# Variants of a minibinder against Hsp90

The target was the molecular chaperone Hsp90 from Negativicutes.

Target sequence, possibly a single domain: MTRKDMEKVVQDMIAAKSCYPVLRARGEEWLNAGDTDTEEAAWKKLVAQAKVDIMPIDDLISFAASETGAKVLGKEGAEMLLKHAQAIKAQGAEYCDCPACKGAAIVIEYENLYD

Starting binder sequence: QSSEERYRLMTAFFSELEKNLDSEESVYARIADFLKTLSGLDLEDRIEAFQFYMKMIAKVKAANQ

The two are predicted to dock like this:
């Protein structure tokens, strides 16, 4: 994983409509900190925020299977989400696969980018 | 509704919801009612709504401490 490759990951993550404002801000800060003495510190803040915001796959499954999930998404929508979440978990997913969480998972995986 | 129109509507709704959080029950009901006004919701839309729901509930719980 190169910095250039990670820049693309972070750009896609913060472009997601569901990316939270704080996580987006941390991503922008890191992208703008390239080739500066603040780059590693910005990365650490971004990783920490990604760990806070990322959604574990079991939480997605629990919500989709819950009465609250059915009320929020509709019974059919919650059922579709549950089937999807179970399928990706069976394929090895640890997290929700929305664009924001996909990027966050990669950021977390490569948290030692500067080691 | 086009995918682009749903994106604009969802973005505006969640921005406004965040400004006026009151209770967990109210938050879930307001999200559910809003989603009923949309057509053509796909899987990605539902995942994103779930993530917003969870973040809003966390904010409501923190505010009640």
């Amino acid at each position: 994983m190169t910095r250039k490759d990670m820049e693309k990951v972070v750009q896609d993550m913060i472009a997601a409509k569901s990316c939270y404002p704080v996580l987006r801000a941390r991503g922008e800060e890191w992208l703008n900190a390239g080739d500066t003495d603040t780059e590693e510190a910005a990365w650490k803040k971004l990783v920490a925020q990604a760990k806070v915001d990322i959604m574990p796959i079991d939480d997605l499954i629990s919500f989709a299977a819950s009465e609250t999930g059915a009320k929020v998404l509709g019974k059919e929508g919650a059922e579709m989400l549950l089937k999807h979440a179970q399928a990706i978990k069976a394929q090895g997913a640890e997290y929700c696969d929305c664009p924001a969480c996909k990027g966050a998972a990669i950021v977390i995986e490569y948290e030692n980018l500067y080691d | 509704q086009s995918s682009e129109e749903r994106y604009r509507l969802m973005t505006a709704f969640f921005s406004e919801l965040e400004k006026n959080l009151d209770s967990e029950e109210s938050v879930y009901a307001r999200i559910a009612d809003f989603l009923k006004t949309l057509s053509g919701l796909d899987l990605e839309d539902r995942i994103e709504a779930f993530q917003f729901y969870m973040k809003m509930i966390a904010k409501v719980k923190a505010a009640n401490q």

All structures below, and all gains, losses and ties in binding, were computed rather than measured.

## Trial 1: Y53E

The Y53E variant's predicted affinity for the target was lower than that of the starting design, the first incumbent. Tyr53, on binder helix 3, had rested against the target's Phe63, Thr68 and Val72. With glutamate there, the binder could not be placed reliably, so its new contacts were unknown. A short, charged side chain was probably a poor substitute for tyrosine on this largely nonpolar patch.

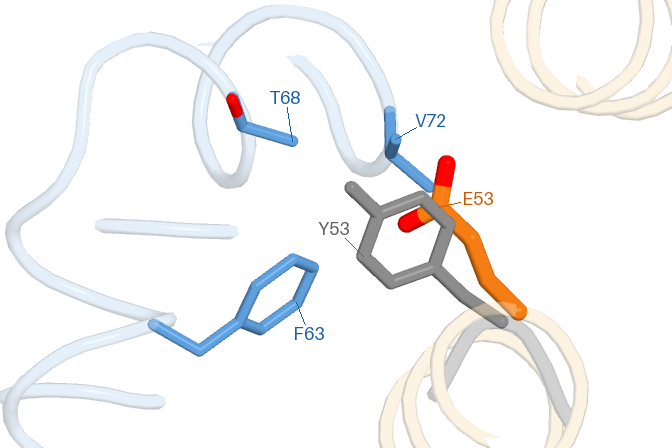
Y53E beside target Phe63, Thr68 and Val72, with the old side chain in gray, the new one in orange and target residues in blue. Here and below, any dashes link polar atoms that lie close in one sampled model; only those that persist from model to model count as bonds in the text.

## Trial 2: Y28E

Here Y28E raised predicted binding, and the variant became the incumbent. On binder helix 2, Tyr28 had lain against target Lys71 and Val72, whereas Glu28 met Thr68. Elsewhere, binder Ile47 reached target Cys96, and binder Gln51 left target Cys98. An acid may have suited the surroundings of the target's Lys71, but no salt bridge appeared, and the contacts did not clearly explain the gain.

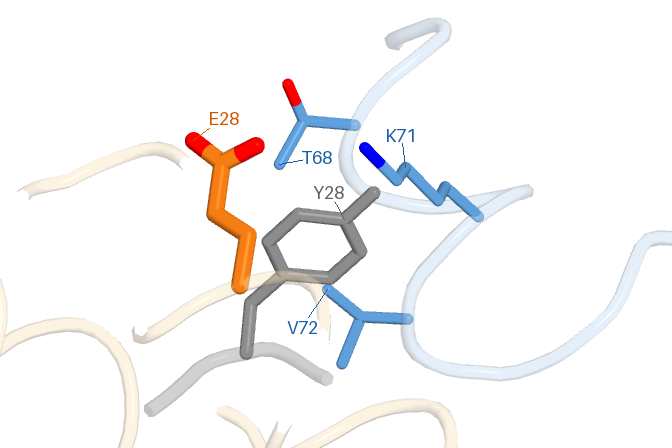
Y28E with the target's Thr68, Lys71 and Val72.

## Trial 3: Y53L

Computed affinity for the target after Y53L was greatly reduced. The helix 3 tyrosine had covered target Phe63, Thr68 and Val72, and the leucine variant gave no dependable bound arrangement. Leucine is nonpolar but shorter and branched, which suggested that hydrophobicity alone was not enough at this position.

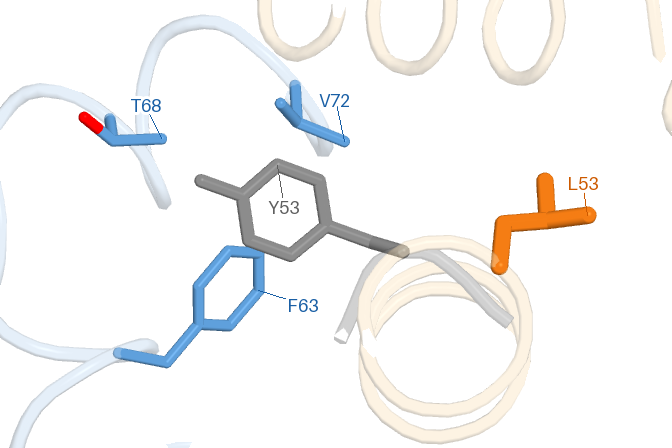
Y53L overlaid on the incumbent's pose, near target Phe63, Thr68 and Val72.

## Trial 4: R46Y

Owing to R46Y, the modelled complex strengthened, and the edit joined Y28E in the incumbent. Arg46, on binder helix 3, had touched target Leu73 and Gly77. Tyr46 kept both and added Met80. A broad ring plausibly fitted better than a flexible cation over the shallow surface that glycine leaves between nonpolar neighbours.

Helix 2 also adjusted: binder Glu28 and Ile31 met target Val72, while binder Leu35 moved from that valine to Leu73. The target's Lys17 lost its contact with binder Glu44 and its salt bridge with binder Asp45.

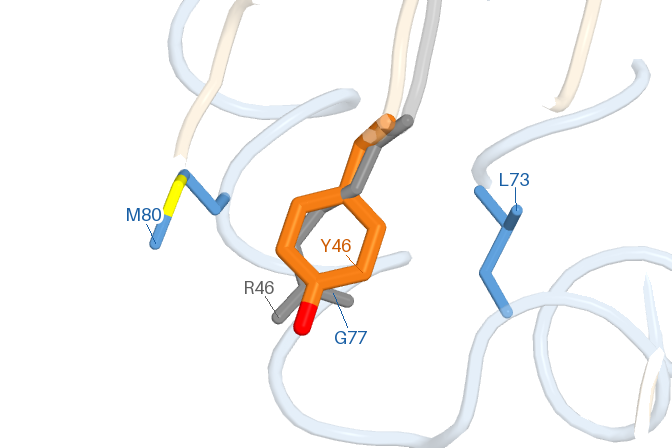
R46Y with the target's Leu73, Gly77 and Met80.

## Trial 5: F50W

Compared with the incumbent, the F50W variant had a lower predicted affinity. Phe50, in the middle of binder helix 3, had sat among target Met55, Leu60 and Phe63. Tryptophan retained these and reached Cys96. Binder Tyr7 also gained a hydrogen bond to the backbone of target Lys17, and binder Glu28 touched target Lys71. These additions did not account for the decline, though the larger ring may have crowded a site that phenylalanine already filled.

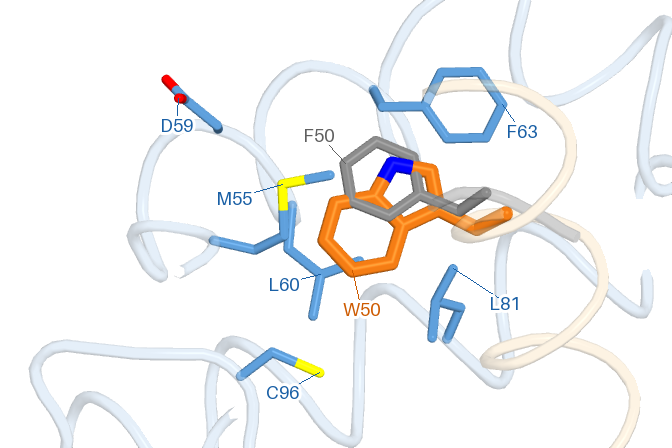
F50W among target Met55, Asp59, Leu60, Phe63, Leu81 and Cys96.

## Trial 6: Y53R

Here Y53R sharply lowered predicted binding. Without the binder's tyrosine against target Phe63, Thr68 and Val72, no trustworthy placement emerged. Arginine offered length and a flat end group, but its charge and flexibility probably made it a poor match for the patch. Neither a negative nor a positive side chain had stood in for Tyr53.

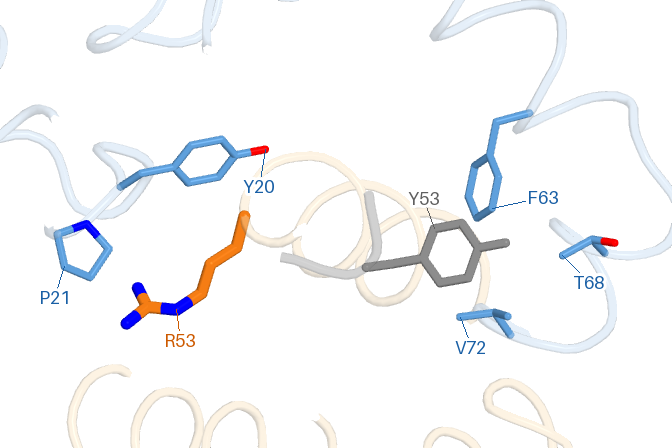
Y53R overlaid on the incumbent's pose, with target Tyr20, Pro21, Phe63, Thr68 and Val72.

## Trial 7: Y46H

Expected affinity after Y46H was much reduced. Binder Tyr46 had spanned target Leu73, Gly77 and Met80, while the histidine variant's position on the target was uncertain. Histidine is aromatic too, but its smaller, more polar ring presumably could not cover the same nonpolar stretch of helix.

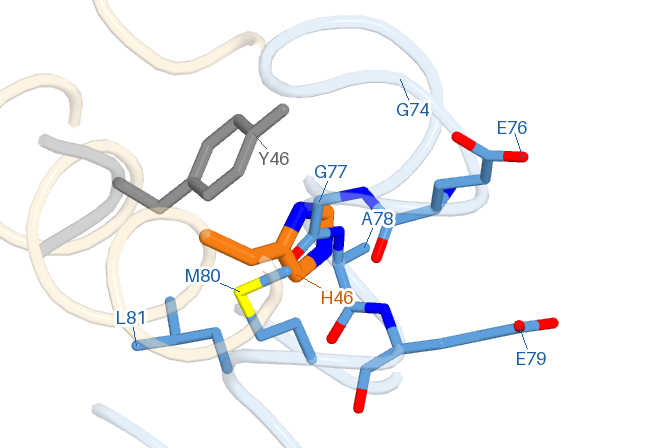
Y46H overlaid on the incumbent's pose, near target residues including Gly77, Met80 and Leu81.

## Trial 8: E25Y

With E25Y, the modelled complex stayed about as stable as before, and the incumbent was retained. Glu25, on binder helix 2, had made no lasting contact with the target, and tyrosine only grazed target Lys71. The position seemed too peripheral for a large ring to bury useful surface.

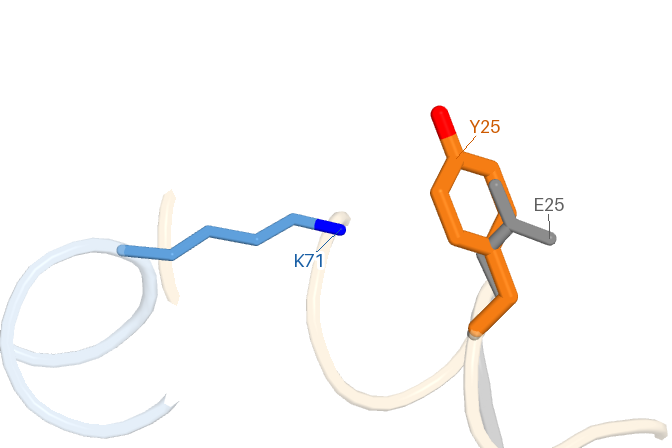
E25Y with the target's Lys71.

## Trial 9: F52H

The F52H variant's predicted affinity was about the same as the incumbent's, so the edit was not carried forward. Phe52, on binder helix 3, had only brushed Tyr20 in a target loop, and histidine settled more fully against it. The closer contact may have been offset by the cost of shielding a more polar ring from water.

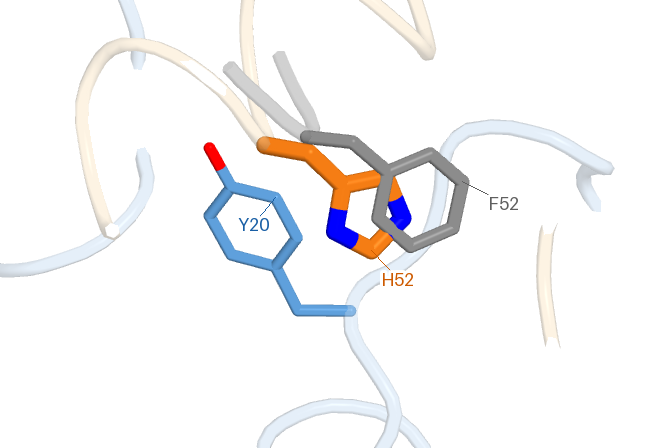
F52H with the target's Tyr20.

## Trial 10: Y46S

Here Y46S lowered computed binding by a wide margin. The binder tyrosine's contacts with target Leu73, Gly77 and Met80 disappeared, the binder shifted, and serine made only a glancing contact with target Lys17.

In the new arrangement, binder Gln51 traded target Tyr20 for Cys98, binder Phe52 and Lys55 engaged target Ser18, and binder Ser3 lost its hydrogen bond to target Lys17. The movement suggested that the bulk of Tyr46 had helped to position the whole binder.

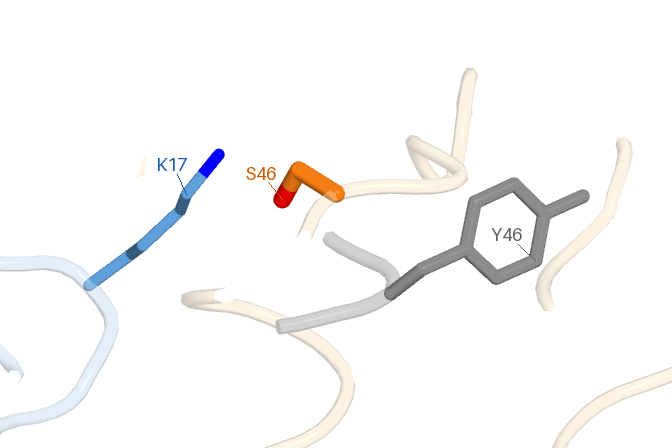
Y46S with target Lys17, the incumbent overlaid on the variant's pose.

## Trial 11: K55M

Predicted affinity after K55M was essentially unchanged, and lysine stayed. On binder helix 3, Lys55 had leaned on target Tyr20 and formed a salt bridge with target Asp53. Methionine gave up the bridge and lay along the target's Ser18, Tyr20 and Pro21.

Binder Glu48 gained a hydrogen bond to target Ser18, binder Phe52 met target Lys17 as binder Ser3 left it, and binder Gln51 exchanged target Tyr20 for Cys98. The new packing appeared roughly to balance the lost polar interactions.

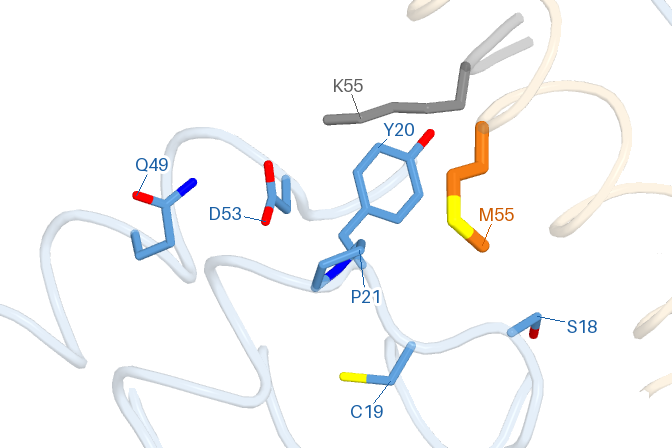
K55M with target Ser18, Cys19, Tyr20, Pro21, Gln49 and Asp53.

## Trial 12: L43E

Owing to L43E, the modelled complex weakened severely. Leu43, near the start of binder helix 3, had nestled against target Met80, Leu81 and His84. The glutamate variant could not be positioned with any certainty. A likely cause was the penalty for burying a carboxylate against the target's methionine and leucine, together with the loss of nonpolar packing.

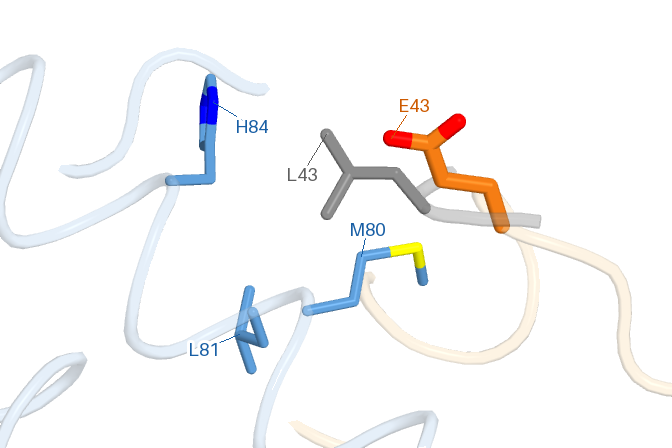
L43E with the target's Met80, Leu81 and His84.

## Trial 13: Y46E

The Y46E variant's computed affinity was far below the incumbent's. Where binder Tyr46 had covered target Leu73, Gly77 and Met80, glutamate scarcely reached Met80. The binder moved, and its helix 2 lost contacts: Glu28 and Ala32 left target Val72, and Leu35 left target Leu73. A new hydrogen bond from binder Glu48 to the backbone of target Ser18 evidently did not compensate. Like histidine and serine, glutamate seemed to lack the nonpolar surface needed here.

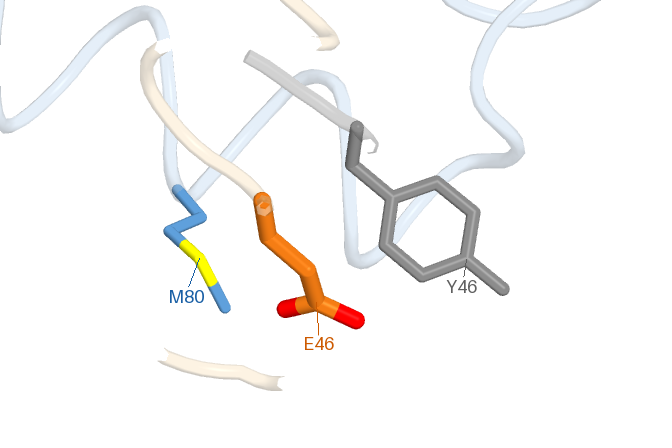
Y46E with target Met80, the incumbent overlaid on the variant's pose.

## Trial 14: E25D

Here E25D kept predicted binding roughly steady, and the incumbent stood. Neither acid at this helix 2 position touched the target consistently. Binder Gln51 lost its packing and backbone hydrogen bond with target Tyr20, at little apparent cost. Together with E25Y, this pointed to a tolerant position.

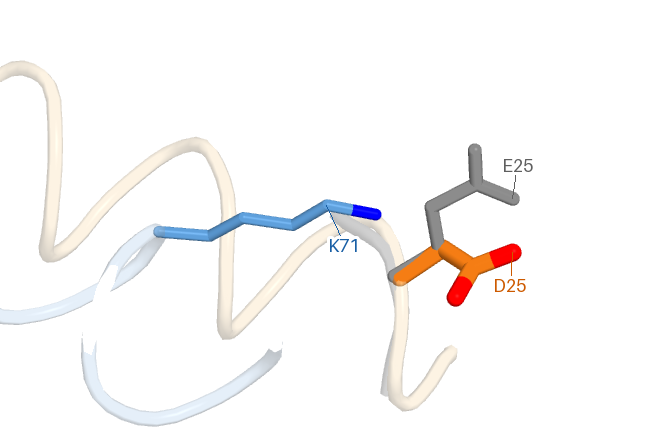
E25D with the target's Lys71.

## Trial 15: Y53F

Modelled affinity after Y53F was steeply reduced. The edit removed only the hydroxyl from the binder ring that had met target Phe63, Thr68 and Val72, yet it left no reliable binding geometry. No hydrogen bond had been seen for Tyr53, so the contacts did not explain the size of the loss. With the glutamate, leucine and arginine variants, the result implied a preference for tyrosine itself.

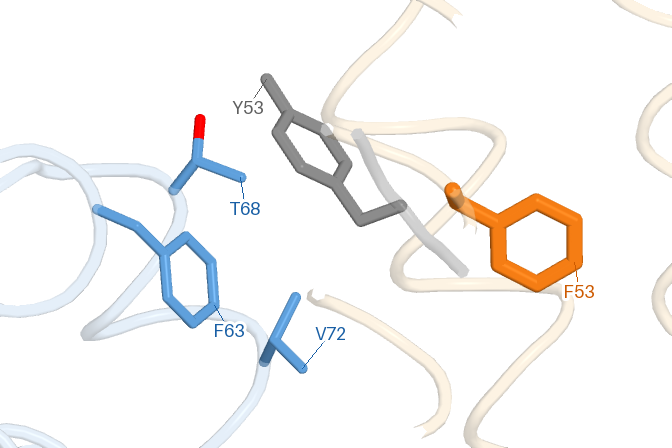
Y53F with the target's Phe63, Thr68 and Val72.

## Trial 16: E48M

Owing to E48M, the predicted complex strengthened greatly, and the variant became the incumbent. Glu48, on binder helix 3, had rested on target Lys17 without forming a salt bridge. Methionine lay against both Lys17 and Ser18 of that loop. Much of a lysine side chain is hydrocarbon, so a flexible nonpolar partner may have suited it better than an unpaired acid.

Binder Asp45 regained its salt bridge with target Lys17, binder Glu18 formed a hydrogen bond to target Tyr20, and binder Phe50 reached target Leu81. Meanwhile, binder Ser3 and Gln51 let go of target Lys17 and Tyr20, respectively.

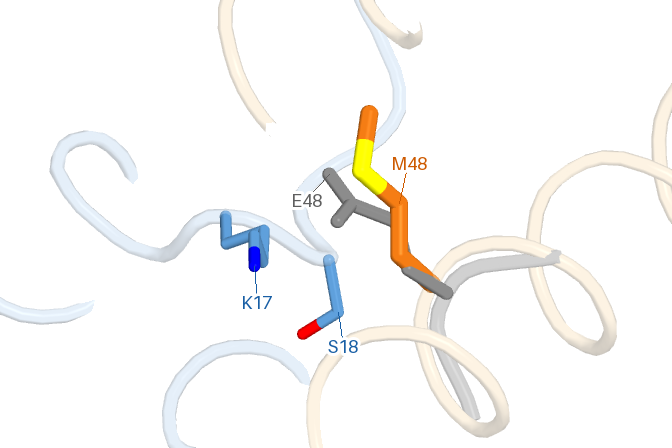
E48M with the target's Lys17 and Ser18.

## Trial 17: E18W

The E18W variant's predicted affinity was lower than the incumbent's, and the edit was dropped. Glu18, on binder helix 1, had formed a hydrogen bond to target Tyr20, whereas tryptophan found no stable contact. The binder's Met48, Phe52 and Met56 also parted from target Ser18, Cys19 and Tyr20, respectively. The hydrogen bond may therefore have helped hold this loop against helix 3.

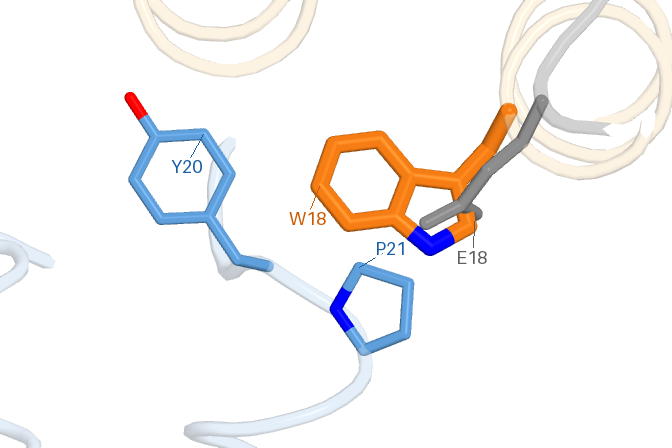
E18W with the target's Tyr20 and Pro21.

## The final design

The best design was the trial 16 variant, which carried Y28E, R46Y and E48M. Its predicted binding was far better than that of the starting design, and its interface was modelled with confidence.

Final binder sequence: QSSEERYRLMTAFFSELEKNLDSEESVEARIADFLKTLSGLDLEDYIMAFQFYMKMIAKVKAANQ

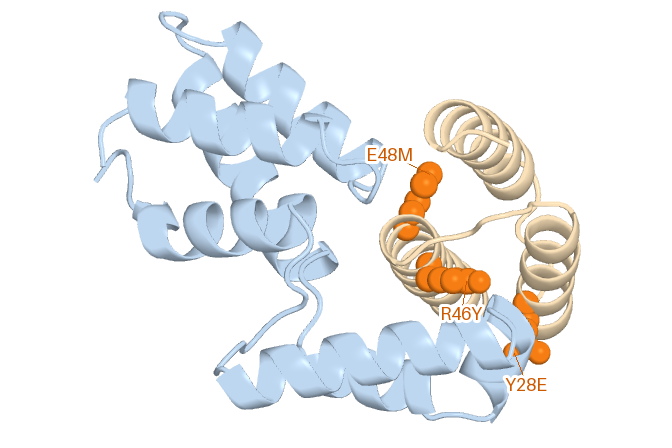
The final complex, with the target in pale blue, the binder in pale orange and the side chains changed by Y28E, R46Y and E48M as orange spheres.

## What the target wanted from a binder

The predictions favored a largely nonpolar face on binder helix 3 as the core of the interface. Leu43 met target Met80, Leu81 and His84; Tyr46 covered target Leu73, Gly77 and Met80; Phe50 sat among target Met55, Leu60, Phe63 and Leu81; and Tyr53 lay on target Phe63 and Val72. Tyrosine outranked every alternative tried at positions 46 and 53.

Along the target loop from Lys17 to Pro21, they favored methionine over glutamate at binder position 48, and a hydrogen-bonding glutamate over tryptophan at binder position 18. On helix 2, glutamate was preferred to tyrosine at position 28. Binder positions 25, 52 and 55 tolerated the edits tried without benefiting from them.

The changes to avoid, according to the predictions, were an acid at binder position 43, smaller or charged side chains at 46, the bulkier tryptophan at 50, and replacement of Tyr53, even by phenylalanine.